The target was a DUF2383 domain-containing protein from Alteromonas lipolytica, or possibly one domain of it. Its binding site was mostly helical, a surface of mixed nonpolar, polar and charged side chains.

Target sequence: MFIDLLRTGEKTYQQAAQQHANPQYKTAIFVLKNEKRHALRLLENQDYQQCDSPMADDDKHRLTALLERYKQPLALEDFIEIEQRLLSCLHGSLTRISPCALSLNLRKIAVRQQQCLEKLSLQQNGSGLL

The starting design, an 86-residue minibinder: SEEEEEREQREFAKSVLKFLIKKLSKRAKSSPNARDLLKRAEAVLDAIQSPDGEMSLDDITNRLRDLLILMQEYGFSEAEWEKLNQ

Here is the predicted structure of the unmutated complex.
């Protein structure tokens, strides 16, 4: 589910970095990949004894569509869009999950991912103001 | 396994740094910014390979993020990177 999507995305990033000839994009993709790895570690090493996973059907369809996009060659802009959509699904799920260890870890992941994407989106826009 | 994933991530970081160092080496004679970035990239690669201390993947990521910021501050553009690829 979220974990499977994070795993698939993480593995896809390394292949994408190898195909790009721009060292700046390779560096940005590594940062994105490691943020996904950090999220996976946070989720896989936790005990979720009383957490429910209320996945709505609409969220399930959106996540499945994201998994299909990873099968195609993707530019950095595509990865940022995919991550933004995943973050949106994550926020939606957080409104339905009762407070627990899982929901706390998902909130930490959401904050960290949002900050990373905001920085990468500014670089993609090429603003000279930074 | 967790050990294999960590090893794979470290190799990925090394691969990115080696590629960056290769491209910057072509400009280091004529560009003080490229020379500074080259020194910093080499220091990160050496630290990853060092037997004295083990950098965590988070430390490596922070170091690579700093390099990314410097690339933008030094004004490296997509066109400049493409010149180095030719």
């Amino acid at each position: 589910m979220f974990i499977d999507l994070l795993r698939t995305g993480e593995k896809t990033y390394q292949q994408a970095a190898q195909q790009h000839a721009n060292p700046q994009y390779k560096t940005a993709i590594f940062v994105l990949k490691n943020e996904k790895r950090h999220a996976l570690r946070l989720l896989e090493n936790q005990d979720y004894q009383q957490c429910d996973s209320p996945m709505a059907d609409d969220d399930k369809h959106r996540l499945t569509a994201l998994l299909e996009r990873y099968k195609q060659p993707l530019a950095l802009e595509d990865f940022i869009e995919i991550e933004q959509r995943l973050l949106s699904c994550l926020h939606g799920s957080l409104t339905r999950i009762s407070p627990c260890a899982l929901s706390l870890n998902l909130r930490k992941i959401a904050v960290r991912q949002q900050q990373c994407l905001e920085k990468l989106s500014l670089q993609q826009n090429g603003s000279g103001l930074l | 396994s967790e050990e294999e994933e960590e090893r794979e991530q470290r190799e990925f970081a090394k691969s990115v740094l080696k590629f960056l160092i290769k491209k910057l080496s072509k400009r280091a004679k004529s560009s003080p910014n490229a020379r500074d970035l080259l020194k910093r990239a080499e220091a990160v690669l050496d630290a990853i390979q060092s037997p004295d201390g083990e950098m965590s993947l988070d430390d490596i990521t922070n170091r690579l993020r700093d390099l990314l910021i410097l690339m933008q501050e030094y004004g490296f553009s997509e066109a400049e990177w493409e010149k180095l690829n030719q």

All structures, and all judgments of whether binding rose, fell or held, came from computation rather than measurement.

The first mutant combined Q9E, F12W and D58P. In binder helix 1, Q9 had hydrogen-bonded to target K33 and leaned on R37, and F12 had rested against target Q14, A17, F30 and K33. D58, in helix 3, had only grazed the target. We'd expect this variant to bind more strongly than the starting design, and it became the running best. E9 made a salt bridge to target K33 and a hydrogen bond to N34, which binder T61 gave up. W12 kept most of its neighbors and added target Y13 and I29, while P58 stayed peripheral. Charge pairing and a broader ring plausibly helped, though no mutation was isolated.

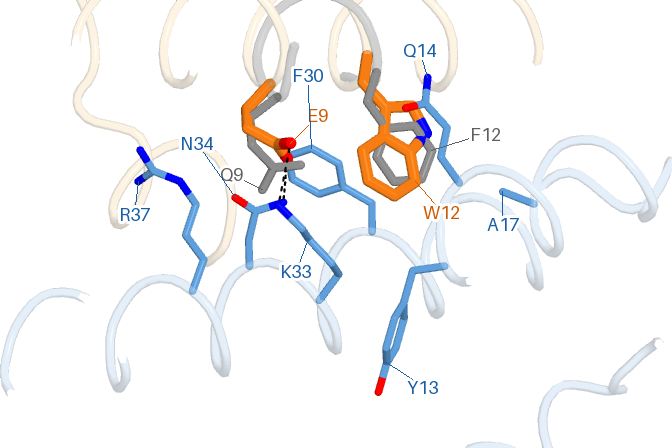
F12W and Q9E near target Y13, F30, K33 and N34, with old side chains gray, new ones orange and target residues blue. Only one of the repeated predictions is pictured each time, with dashes for its possible hydrogen bonds; the text goes by what most predictions agree on, which may be fewer bonds.

N85W altered a loop residue at the binder's tail that had hydrogen-bonded to the backbone of target A21. Predicted binding was greatly diminished, and no reliable bound arrangement emerged. Tryptophan lacks asparagine's amide and may have been too bulky here.

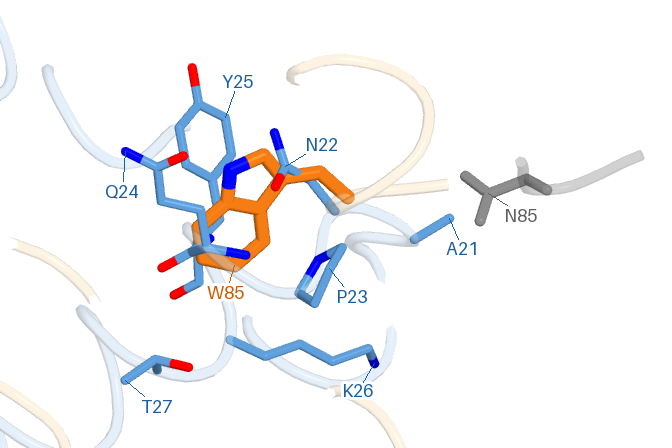
N85W laid onto the earlier pose, near target A21, N22 and P23.

E5R, F19K and L20R all fell in helix 1. E5 had paired with target R37, F19 had covered target A21, P23 and K26, and L20 had touched P23. Carrying these mutations, the binder was predicted to bind far worse than the running best and could not be placed with confidence. New positive charges near target R37 and K26 may have been repelled, and nonpolar cover for P23 was probably lost.

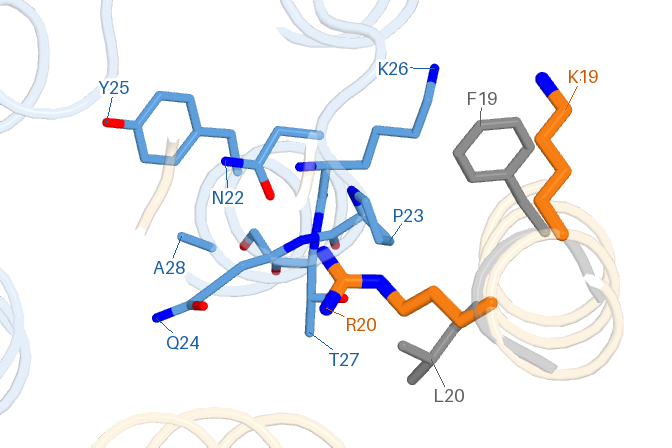
L20R and F19K laid onto the earlier pose, near target P23 and K26.

Another mutant joined E5D, A13K and R65D. Besides E5's salt bridge, these involved A13's contact with target F30 and R65's with target V31 and E35, the latter a salt bridge. In silico, affinity declined steeply, leaving the binding geometry uncertain. Lysine might have crowded F30, and aspartate at 65 would suit neither nonpolar V31 nor acidic E35.

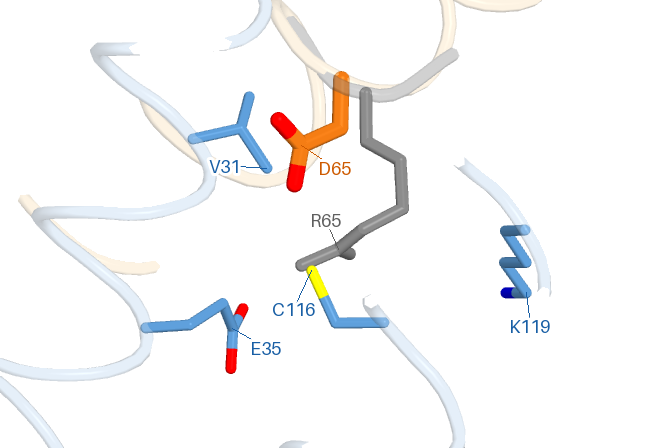
R65D laid onto the earlier pose, near target V31, E35 and K119.

E2M replaced a glutamate at the start of helix 1 that had lain against target R41. The computed verdict was neutral for binding, so the running best stood. M2 only brushed target R37 and R41, suggesting that this edge position contributed little in that pose.

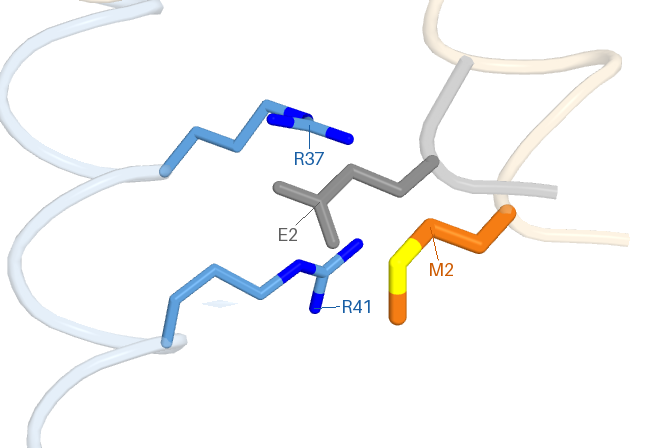
E2M beside target R37 and R41.

V16A, K23M and Q72N came together. Binder V16 had sat against target K26 and T27, binder K23 against target P23, and binder Q72 against target Q123. We'd expect this variant's binding to be much weaker than the running best's. M23 kept its contact and N72 gained a hydrogen bond to the Q123 backbone, but A16 had no lasting partner, and binder R65 came close to the like-charged target K119. Lost packing at 16 and that repulsion were both plausible costs.

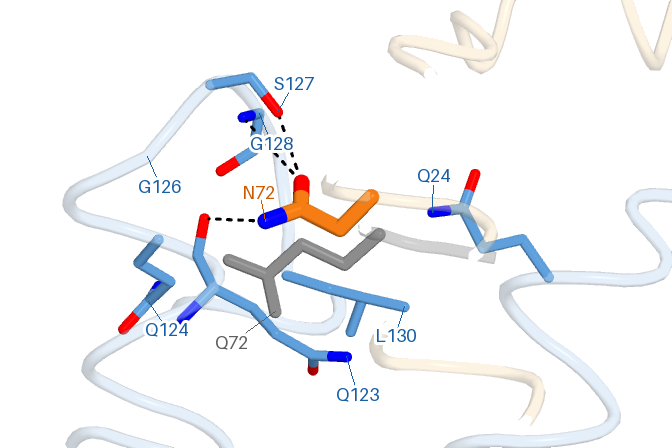
Q72N near target Q24, Q123 and G126.

L57Q, I60L and L68G changed helix 3. L57 had skimmed target N34 and R37, I60 had touched target F30, and L68 had nestled among target Q24, T27, A28 and V31. Modelled binding was sharply diminished, with no trustworthy complex. Glycine removes the side chain and tends to loosen helices, making L68G a natural suspect, though an unproven one.

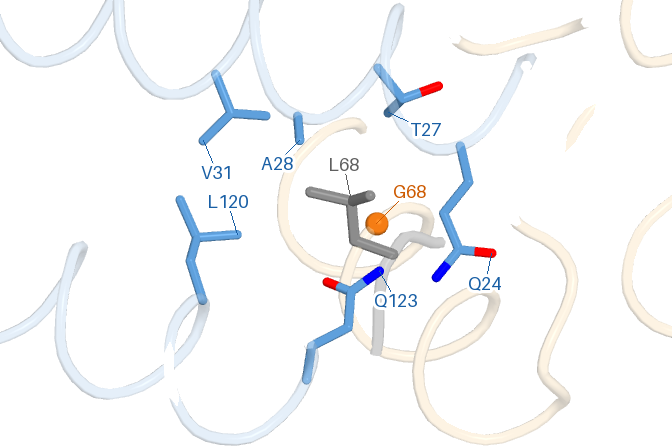
L68G laid onto the earlier pose, near target Q24, T27, A28 and V31.

In the L64I, E78Q and W81F mutant, the original L64 had contacted target T27 and F30. In helix 4, E78 had just reached target N22, while W81 had covered target N22, P23 and Q24, hydrogen-bonding to the last. With these mutations, the binder was expected to bind far worse than the running best, and its placement was unresolved. Phenylalanine cannot donate tryptophan's hydrogen bond, and isoleucine's branching may have disturbed the fit.

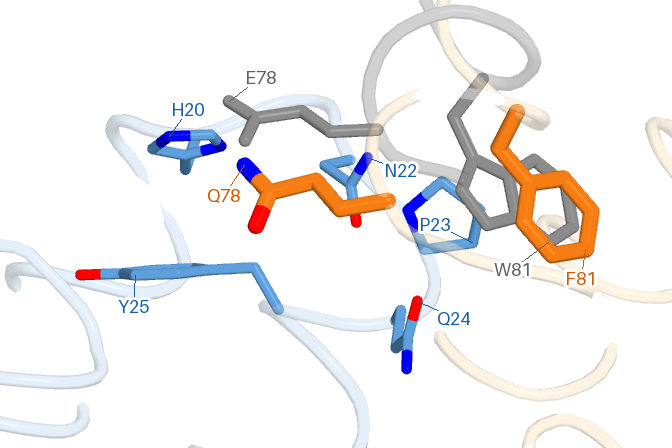
E78Q and W81F near target N22, P23 and Q24.

L64I also appeared with E9D and F76Y. Binder E9 had engaged target K33 and N34, and the loop residue F76 had been at the fringe of target Q24. In silico, affinity declined relative to the running best. D9 formed salt bridges with target K33 and R37 but lost N34, I64 kept target F30 but lost T27, and Y76 remained marginal. Either loss might have mattered. Since this complex stayed defined, L64I alone probably did not explain the previous result.

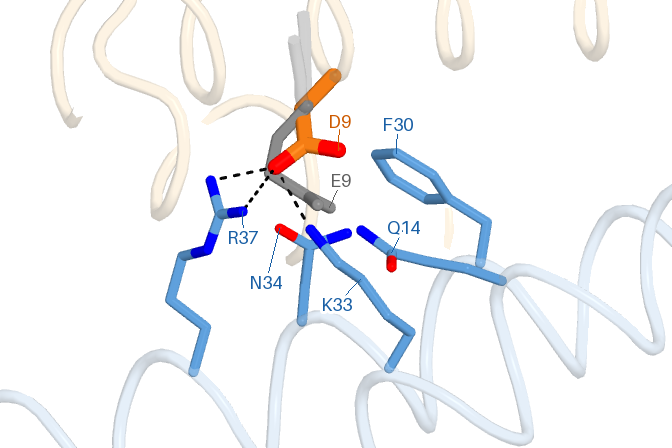
E9D near target K33, N34 and R37.

V16F changed only the helix 1 valine lying against target K26 and T27. It was computed to be strongly destabilizing for binding, and no convincing placement was found. The ring was probably too large for the space; together with the alanine-containing mutant, this suggested a preference for valine's size.

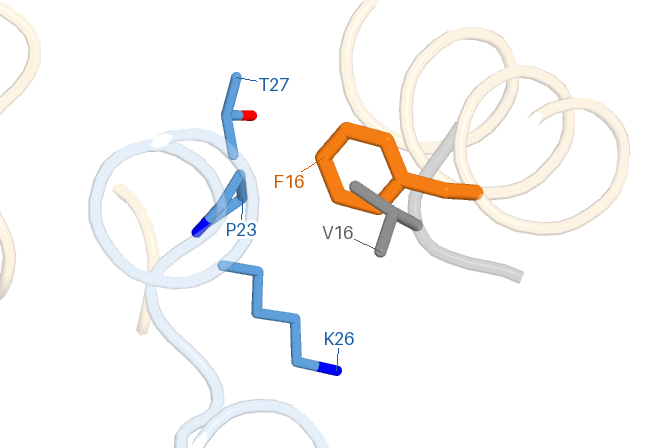
V16F near target P23, K26 and T27.

E5Q, L68W and W81Y touched three helices, involving E5's pairing with target R37, L68's seat around target T27 and V31, and W81's hold on target Q24. We'd expect far weaker binding than the running best's, and the complex was poorly defined. Glutamine could not keep the salt bridge, and tryptophan may have overfilled leucine's place, but their effects could not be separated from W81Y's.

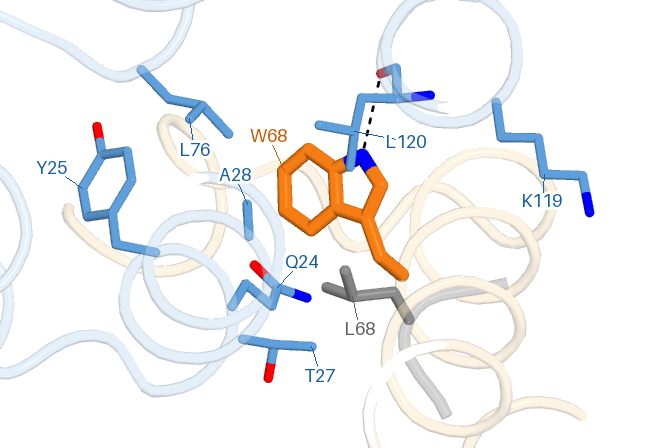
L68W near target Q24, T27, A28 and L120.

R65L replaced the helix 3 arginine that had touched target V31 and formed a salt bridge with E35. Predicted binding was greatly enhanced, and this mutant became the running best. L65 settled against target T27, V31, K119 and L120, and the binder shifted. Binder E6 gained a salt bridge to target R37, W12 moved onto target P23, K26, T27 and F30, and W81 withdrew to the margin. Leucine probably suited this largely nonpolar patch, and removing a positive charge near K119 may also have helped, together outweighing the lost salt bridge.

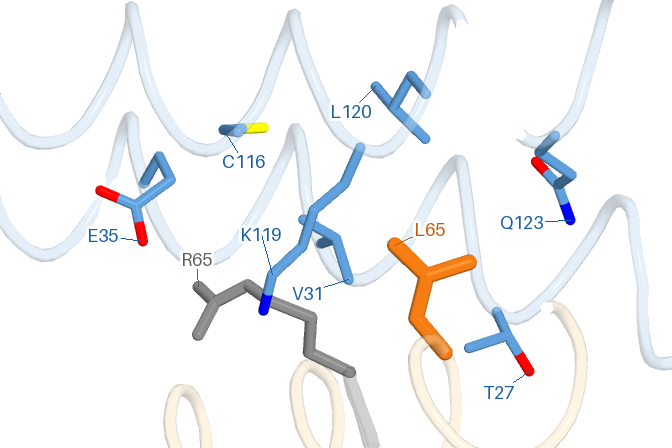
R65L among target T27, V31, E35, K119 and L120.

I69L altered a helix 3 residue resting on target K119 and Q123. Carrying it, the binder was predicted to bind like the running best, which was retained. L69 added target L122, but binder N62 lost its hydrogen bond to target K119. These and other small changes may have cancelled out.

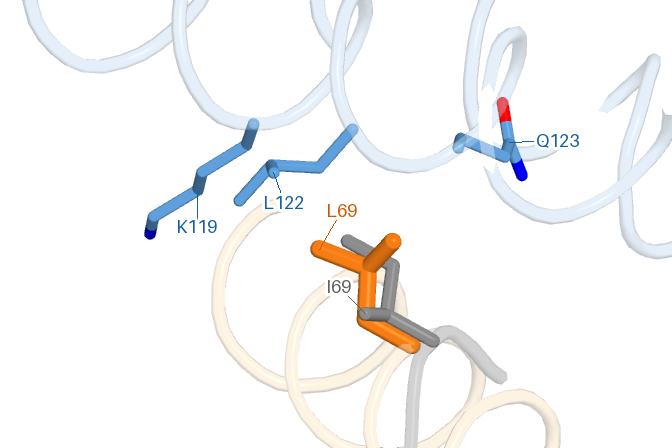
I69L against target K119, L122 and Q123.

Q49E, Q72K and W81F were combined. Q49, in helix 2, had had no regular target partner, Q72 had hydrogen-bonded to target Q24 and the Q123 backbone, and W81 had by now only grazed Q24. In silico, affinity was on par with the running best, and the mutations were not kept. E49 and F81 stayed clear of the target, and K72 made only glancing contact. Q72's bonds thus seemed dispensable, and the shifted pose probably relied less on W81.

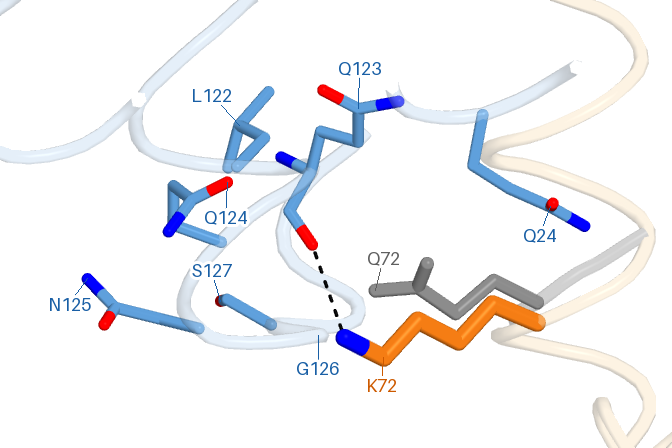
Q72K near target Q24, Q123 and G126.

Another mutant carried E5Y, E9D and I69M. E5 had met target Q14 and R37, E9 target F30, K33 and N34, and I69 target K119 and Q123. The computed verdict was heavily destabilizing for binding, without a dependable bound model. Removing one acid and shortening another may have weakened helix 1's hold on the basic residues opposite.

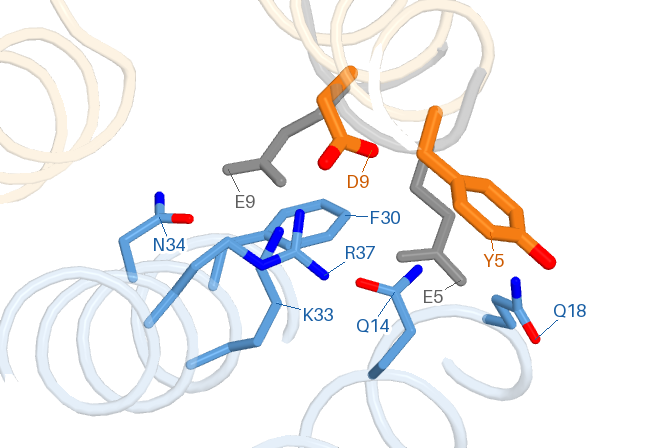
E9D and E5Y laid onto the earlier pose, near target Q14, K33, N34 and R37.

W12E, L65T and E78Q came together. W12 had spanned target P23, K26, T27 and F30, L65 had filled the patch by target V31 and L120, and E78 had skirted target Q24. We'd expect binding to be far weaker than the running best's. The binder shifted: E12 kept target F30 and paired with K33, T65 retained only target K119, and Q78 stayed peripheral. New salt bridges apparently could not make up for the lost nonpolar packing.

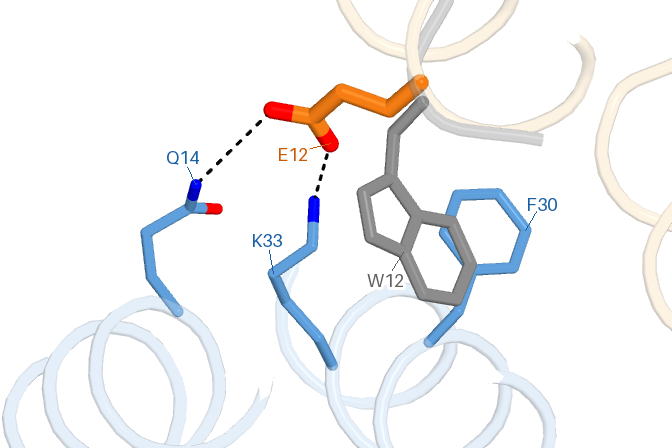
W12E near target Q14, F30 and K33, with the old binder laid onto the new pose.

The best design overall carried Q9E, F12W, D58P and R65L. It was predicted to bind far better than the start, through a confidently modelled interface.

Final sequence: SEEEEEREEREWAKSVLKFLIKKLSKRAKSSPNARDLLKRAEAVLDAIQSPDGEMSLPDITNRLLDLLILMQEYGFSEAEWEKLNQ

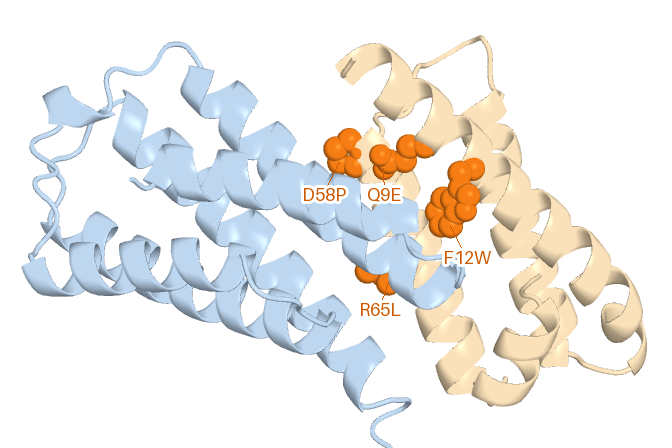
The final complex, with the target pale blue, the binder pale orange and side chains that differ from the start as orange spheres.

The predictions favored a nonpolar core flanked by acids. The clearest preference was leucine at binder position 65, against target T27, V31, K119 and L120. Binder L64 and L68 joined it around target T27, a large aromatic at 12 covered target F30, and compact valine suited 16. Glutamates at binder positions 5, 6 and 9 faced target K33, R37 and R41, while binder T61 hydrogen-bonded to target N34 and binder N62 and D66 engaged target K119. Binder position 69 accepted isoleucine or leucine, and 2, 49, 72 and 81 tolerated substitution in at least one pose. The predictions disfavored bulky rings at 16 and 85. With less certainty, since the mutations came in groups, they also argued against resizing L68, charged or polar side chains at 12 and 65, shortening the acids at 5 and 9, and adding positive charge along helix 1.